Biochemist: The target is a DUF2294 family protein from Actinomycetota, and the binder is a 72-residue minibinder.

Target: MAVTRGSTPSLQQELNDLVARTFHRYTGRGATRSRCVLGDDTVLVVLQDTLTKGEQVLVEHGRGADVLQLRTSYQEVMREELVAGVEGLTGRPVVAFLSANQVDPDYAAEVFVLGEAPQD

Starting design: GPITLGGPVDMRSPEYQRRFEELMREADRQGIDPIQALLPQIRVLARSDDPALRELAMKYVFKAALYVHERQ

In silico complex, binder last:
Amino acid sequence: MAVTRGSTPSLQQELNDLVARTFHRYTGRGATRSRCVLGDDTVLVVLQDTLTKGEQVLVEHGRGADVLQLRTSYQEVMREELVAGVEGLTGRPVVAFLSANQVDPDYAAEVFVLGEAPQD
Amino acid sequence: GPITLGGPVDMRSPEYQRRFEELMREADRQGIDPIQALLPQIRVLARSDDPALRELAMKYVFKAALYVHERQ
């Protein structure tokens, strides 16, 4: 058995891991499932079951709008790190970034539109 | 093909909604990820200067995600 257990993750897997780990680090809770869909110039990551226990309590008591507002604040705080990570992994500029949450069912989605690589 | 009937600015119409559902079913029949099938249109909406169109892009993303989830 090798000292390290390594594989070379696909770009799709690396993008998925970046987004999922960033969400976990900022919000304190990781999604139970996430999936990256990668097109020619678009990265889309969908995350499921993203809400913290406290946020779930608020939703159960009819305060889902407050949770969405809080999640918008997290998206704003995470924007620079997410964009920089995607640019680093793809080698392409992010020319549009969209982020949104839904509380029931509990989903988050992150969309990155990529531009052409910088020309010489 | 991509969802382009009627253009991005008219995506709230019942006609466009019907086309969206047809795209989801067609992708599913062909074994194509329905979210993958939406990417060209999502790209157009995401780059729009109109915040309502960007918001609509995300609503379509969630509709596609729910479609995939319900068929599992």

How does the binder sit?

Structural biologist: The structures and effects we discuss are a model's predictions, plausible but unverified. The binder lays its second and third helices across the target's strands. Its Ile35, Leu39, Ile42 and Val61 cover a nonpolar patch formed by target Val37, Leu44 and Val111, while its Met58 and Phe62 lie around target Ala100. Binder Asp33 and Arg43 add salt bridges.

Biochemist: Round 1 is Leu39→Pro + Ala65→Gln + Val68→Tyr. Leu39 rests on target Val37, Thr42 and Leu44, Ala65 meets target Tyr107, and Val68 grazes target Arg35. What happens?

Structural biologist: Predicted affinity is far lower, and the binder cannot be placed reliably. Proline may disrupt the second helix, though the two enlarged side chains could also interfere.

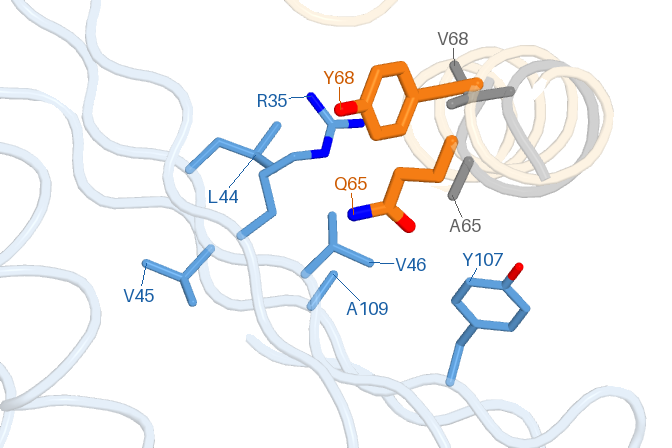
Ala65→Gln + Val68→Tyr, laid onto the earlier pose near target Arg35 and Tyr107, with old side chains gray, new ones orange and target residues blue. Each close-up shows one of several predicted models, with close polar atoms joined by dashes; the text follows the consensus of the predictions, so the two can differ.

Biochemist: Round 2 tries Asp33→Tyr + Ile35→Trp + Gln36→Met. Asp33, in a loop, pairs with target Arg35. Ile35 touches target Val37 and Leu44, and Gln36 meets Val37 and hydrogen-bonds to the target's Leu38 backbone.

Structural biologist: It ranks worse. Trp35 reaches target Tyr107, but Tyr33 and Met36 find no lasting partner. Losing two polar anchors probably outweighs the aromatic contact.

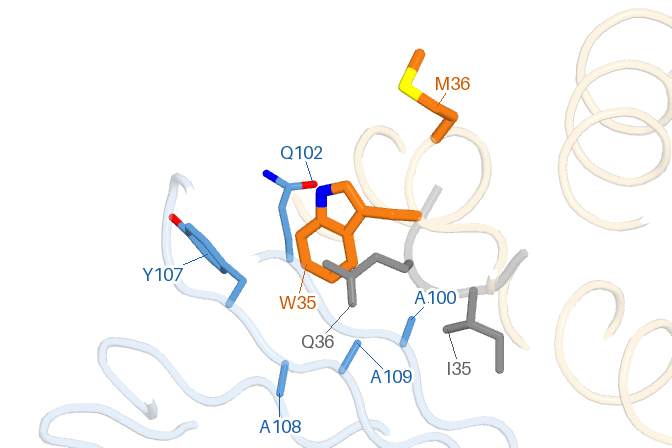
Ile35→Trp + Gln36→Met near target Ala100 and Tyr107, with the old binder laid onto the new pose.

Biochemist: What about round 3, Leu39→Asn + Arg43→Tyr + Arg47→Ile + Leu66→Asp? Beyond Leu39's patch, Arg43 pairs with target Asp41, Arg47 lies against target Val95 and Val113, and Leu66 brushes target Pro105 and Tyr107.

Structural biologist: The set is computed to be strongly unfavorable, with no dependable pose. A polar asparagine on a greasy patch and the loss of two positive charges are both plausible causes.

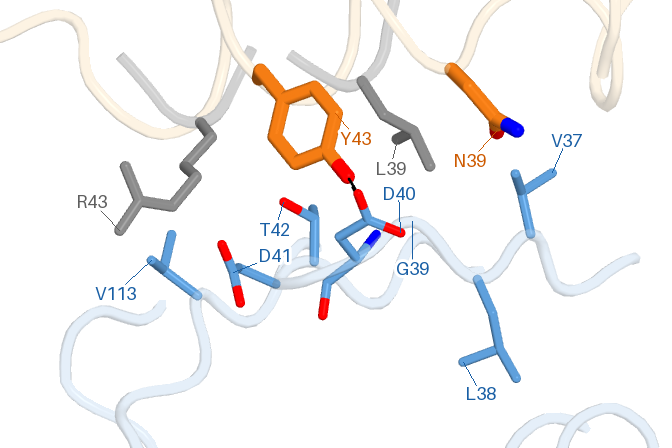
Arg43→Tyr + Leu39→Asn beside target Val37, Asp41 and Thr42.

Biochemist: Round 4 is Leu39→Met + Phe62→Met + Leu66→Gly + Val68→Ala. Leu39 fills its patch, Phe62 spans target Ala100 to Gln102 and Tyr107 to Ala109, and the other two make only glancing contact.

Structural biologist: Predicted affinity is lower. The methionines keep most of the old contacts, but binder Gln36 loses its hydrogen bond. Flexible side chains may fit less snugly, and glycine may loosen the third helix.

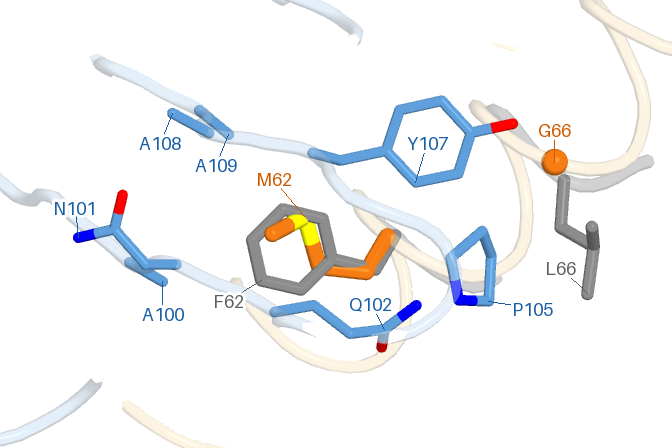
Phe62→Met + Leu66→Gly near target Ala100, Pro105 and Tyr107.

Biochemist: Round 5 revisits three of those sites, with the same starting contacts: Leu39→Tyr + Phe62→Tyr + Leu66→Tyr.

Structural biologist: This is predicted to be very harmful. Tyr39 hydrogen-bonds to target Thr42, Tyr62 bonds to the target backbone at Ala100 and Asn101, and Tyr66 leans on target Pro105 and Tyr107. However, binder Gln36 and Ala46 lose their contacts, so the added bulk may unseat the second helix.

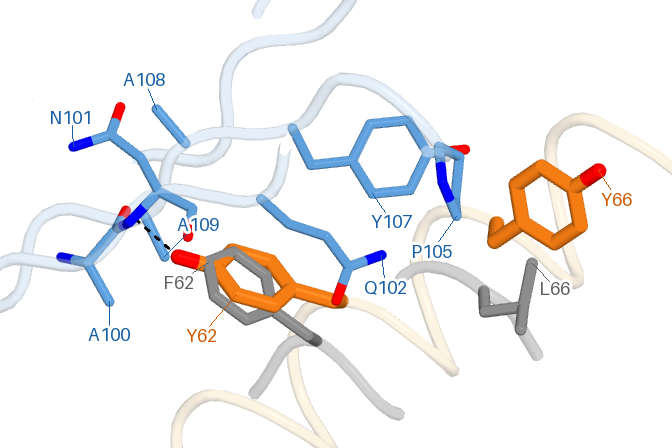
Phe62→Tyr + Leu66→Tyr beside target Ala100, Asn101 and Tyr107.

Biochemist: In round 6 we have Ile42→Leu + Arg43→Tyr + Arg54→Gln. The old residues contact target Val111, Asp41 and Leu98, respectively.

Structural biologist: The combination is predicted to be harmless but no help, so the starting design remains the best design so far. Leu42 just reaches target Leu44, Tyr43 lies against target Asp41 and Val113, and Gln54 stays on target Leu98. The salt bridge from position 43 seems dispensable.

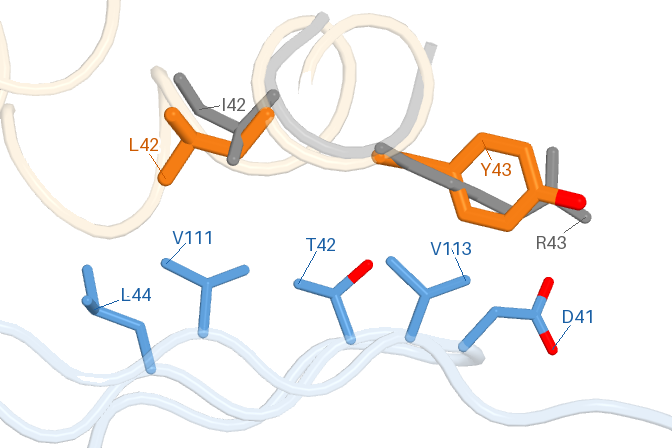
Arg43→Tyr + Ile42→Leu near target Asp41, Leu44 and Val113.

Biochemist: And round 7, Ala46→Tyr + Arg54→Leu + Val61→Ile? The first two touch target Leu98, and Val61 touches target Leu44.

Structural biologist: It ranks far worse. Leu54 and Ile61 keep those partners, but Tyr46 hydrogen-bonds to target Thr42, which binder Leu39 no longer touches. A large ring in place of alanine probably displaces its neighbours.

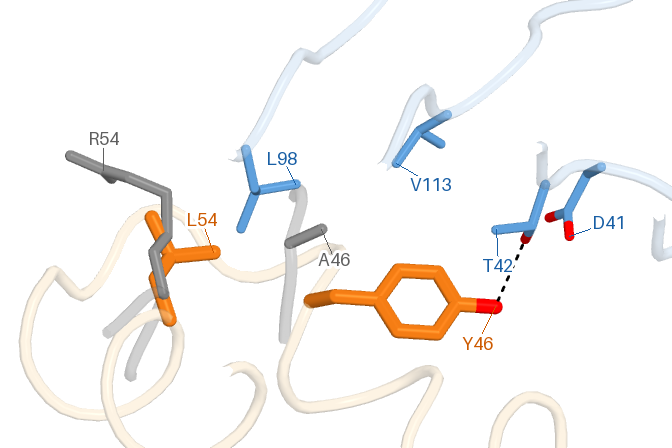
Ala46→Tyr + Arg54→Leu beside target Thr42 and Leu98.

Biochemist: Round 8 brings Pro2→Ile + Arg43→Ser + His69→Ile. Pro2, in the opening loop, has no stable partner, Arg43 pairs with target Asp41, and His69 skims target Gln48 and Tyr107.

Structural biologist: Predicted affinity is higher, and all three carry forward in the best design so far. Ser43 hydrogen-bonds to target Asp41, while binder Arg47 takes over the salt bridge. Ile69 settles against target Gln48 and Tyr107, and binder Ala65 gains target Val46. Ile2 remains unengaged, so the benefit probably comes from the helices, though no substitution is isolated.

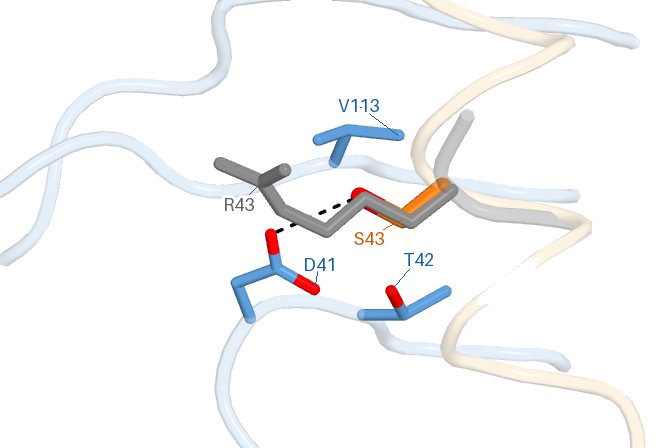
Arg43→Ser near target Asp41, Thr42 and Val113.

Biochemist: Round 9 makes Gln36→Thr + Leu39→Val + Met58→Ile. Gln36 bonds to target Leu38, which Leu39 now also touches. Met58 stretches over target Leu98 to Ala100, Ala109 and Val111.

Structural biologist: That is computed to be highly unfavorable. Thr36 lacks the hydrogen bond, Val39 loses target Leu38 and Leu44, and Ile58 retains only target Leu98 and Ala100. These shorter side chains, branched near the backbone, seem to lack the reach.

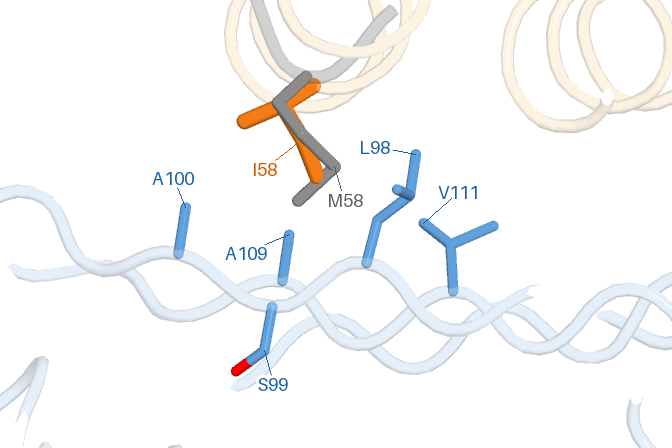
Met58→Ile beside target Leu98, Ala100 and Val111.

Biochemist: Round 10 is Leu39→Val + Met58→Leu + Val61→Leu + Phe62→Val. Leu39 and Val61 share target Leu44, while Met58 and Phe62 share target Ala100.

Structural biologist: The variant ranks much worse and has no trustworthy placement. All four remain nonpolar, which suggests that shape matters as well as greasiness.

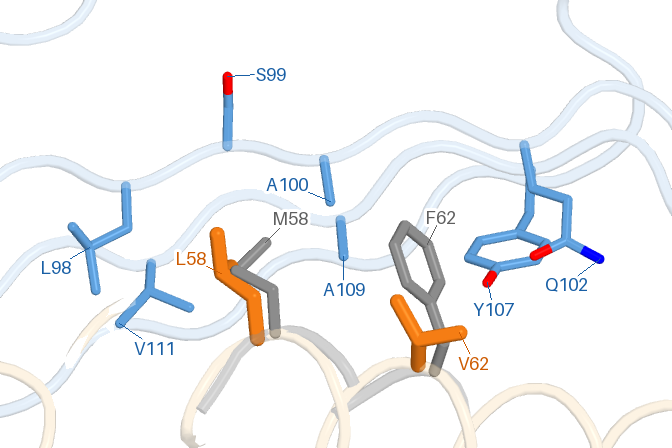
Met58→Leu + Phe62→Val near target Leu98, Ala100 and Tyr107.

Biochemist: How does round 11 fare, with Leu39→Tyr + Arg54→Tyr + Leu66→Trp + Ile69→Arg? Leu39 sits on its patch, Arg54 on target Leu98, and both Leu66 and Ile69 on target Tyr107.

Structural biologist: Predicted affinity is much lower. The pose is too uncertain for contacts to explain why, but crowding by the larger side chains is a reasonable guess.

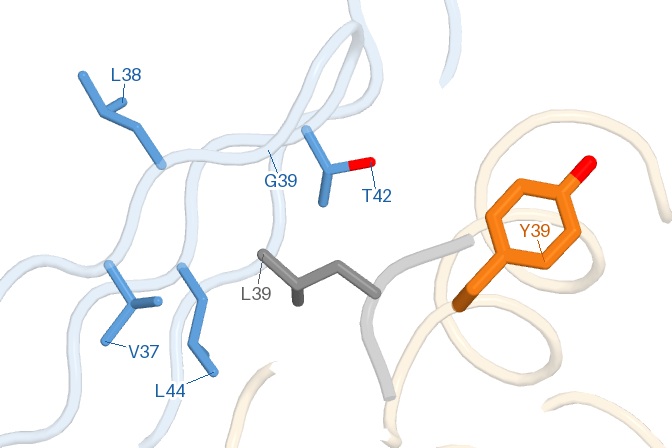
Leu39→Tyr, laid onto the earlier pose beside target Val37, Thr42 and Leu44.

Biochemist: Round 12 alters the third helix: Tyr60→Phe + Val61→Ala + Phe62→Val + Lys63→Arg. Val61 touches target Leu44, Phe62 covers the area around target Ala100 and Tyr107, and the other two have no lasting contact.

Structural biologist: This is predicted to be helpful, and all four join the best design so far. Ala61 and Val62 only skim the target, and Phe60 and Arg63 remain unengaged, but the pose shifts. Binder Ile35, Gln36 and Leu39 ease off target Val37, while binder Ile2 lands on target Val83, Val94 and Ala96. In this pose, a short binder strand also pairs with the target's sheet. Smaller side chains may permit the move, but Phe62→Val was also in round 10, so context seems to matter.

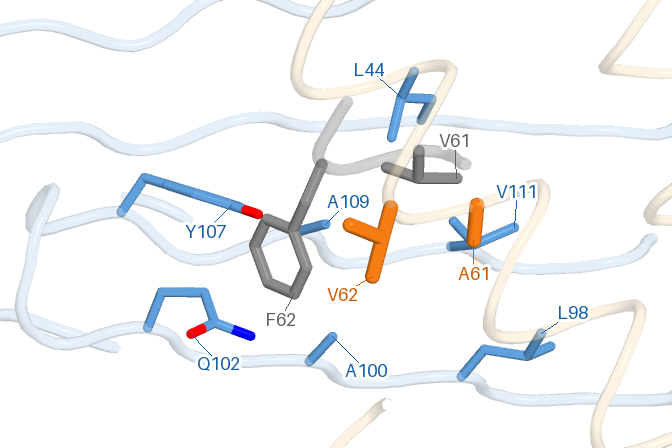
Phe62→Val + Val61→Ala near target Leu44, Ala100 and Tyr107.

Biochemist: Round 13 is Ile3→Thr + Leu5→Phe + Ile35→Tyr + Ala64→Leu. What do the old residues do, and what follows?

Structural biologist: In the binder's strand, Ile3 makes backbone hydrogen bonds with target Val95 and Phe97, and Leu5 with target Gln75, Phe97 and Ser99. They also rest on target Ala96 and Leu98, respectively. Ile35 grazes target Val37, and Ala64 target Leu44.

The variant ranks far worse. The strand's bonds persist, and Tyr35 and Leu64 press closer to their partners, but Thr3 loses target Ala96, and binder Gln36, Leu39 and Ala46 each lose a contact. Extra bulk may lever the second helix away.

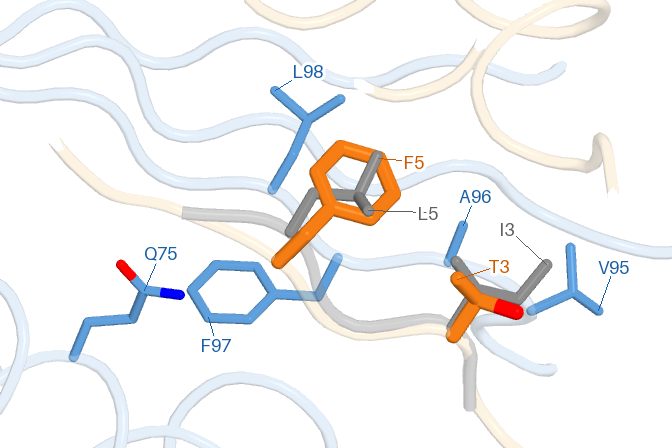
Leu5→Phe + Ile3→Thr along target Val95 to Leu98.

Biochemist: Round 14 tries Leu5→Val + Ile35→Leu + Leu39→Arg + Ile69→Val. Leu5 and Ile35 sit as you describe, Leu39 now contacts target Thr42 and Leu44, and Ile69 meets target Val46, Gln48 and Tyr107.

Structural biologist: Together they are computed to be very unfavorable. Leu35 settles on target Val37, but Val5, Arg39 and Val69 lose target Gln75, Leu44 and Val46, respectively. Trimming two side chains and bringing a charge to a nonpolar site may both contribute.

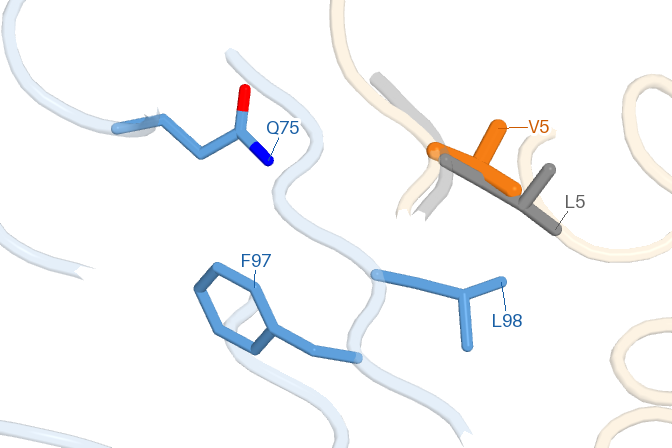
Leu5→Val beside target Gln75, Phe97 and Leu98.

Biochemist: Round 15 changes loop residues: Gly1→Ala + Ile2→Thr + Val9→Asn. Gly1 brushes target Val95 and Val9 target Ala100, while Ile2 nestles among target Val83, Val94 and Ala96.

Structural biologist: Here predicted affinity is lower. Ala1 sits much as glycine does, Thr2 makes only light contact, Asn9 has no steady partner, and binder Leu5 loses its bond to target Gln75. Threonine is probably too small and polar for the site Ile2 fills.

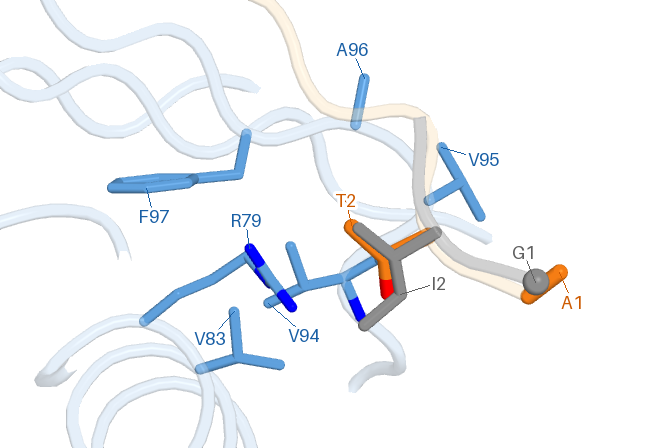
Ile2→Thr + Gly1→Ala near target Val83, Val94 and Ala96.

Biochemist: Round 16 is Leu5→Ile + Leu39→Gln + Ala46→Leu + Leu66→Val. Leu5 and Ala46 touch target Leu98, Leu39 target Thr42 and Leu44, and Leu66 target Tyr107.

Structural biologist: The set is predicted to be severely harmful, and no reliable pose emerges. Polarity at position 39 and bulk at 46 are suspects, without contacts to confirm either.

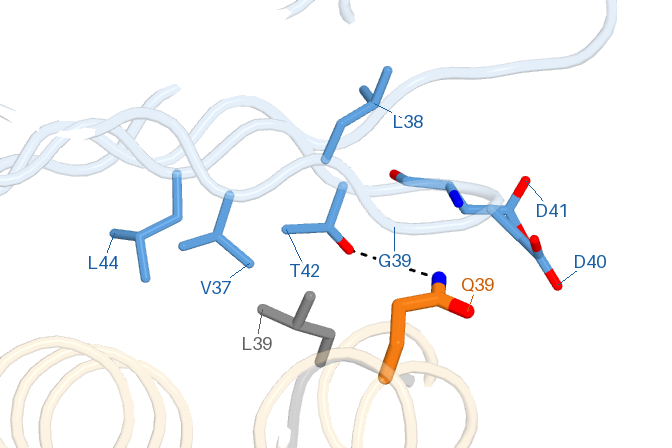
Leu39→Gln beside target Val37, Thr42 and Leu44.

Biochemist: Which design is best overall?

Structural biologist: The one from round 12, which ranks far better than the start and has a confidently predicted interface. It carries Pro2→Ile + Arg43→Ser + Tyr60→Phe + Val61→Ala + Phe62→Val + Lys63→Arg + His69→Ile.

Final design: GIITLGGPVDMRSPEYQRRFEELMREADRQGIDPIQALLPQISVLARSDDPALRELAMKFAVRAALYVIERQ

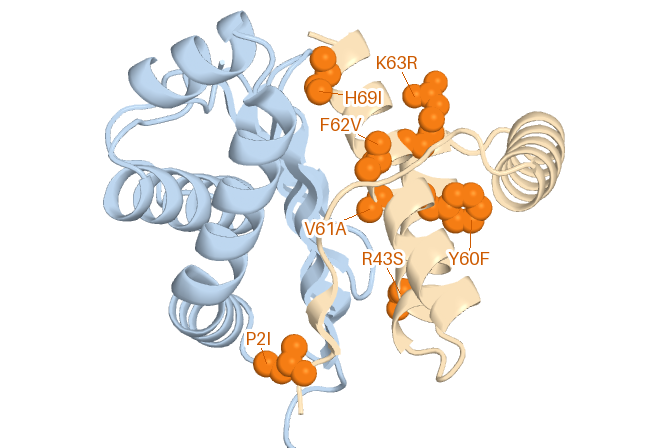
The final complex, with the target pale blue, the binder pale orange and side chains that differ from the start as orange spheres.

Biochemist: So what does this target want from a binder?

Structural biologist: Every round combines substitutions, so individual preferences are inferences. The predictions favor a binder strand paired with target Val95 to Ser99, with nonpolar side chains at binder Ile2, Ile3 and Leu5.

On the binder's second helix, they favor Leu39 against target Thr42 and Leu44, and a small Ala46 against target Leu98. Polar anchors complete that face: Gln36 for the target's Leu38 backbone, and Ser43 and Arg47 for target Asp41. On the third helix, they favor a long Met58 over target Leu98 and Ala100, small residues at 61 and 62 together, and nonpolar Ala65, Leu66, Val68 and Ile69 around target Val46 and Tyr107.

They argue against replacing Leu39, since every variant that does so ranks worse, with the methionine variant suffering least. They also discourage bulk at position 46, polar residues at 2 and 3, proline or glycine within the helices, and large rings that gain a contact at their neighbours' expense.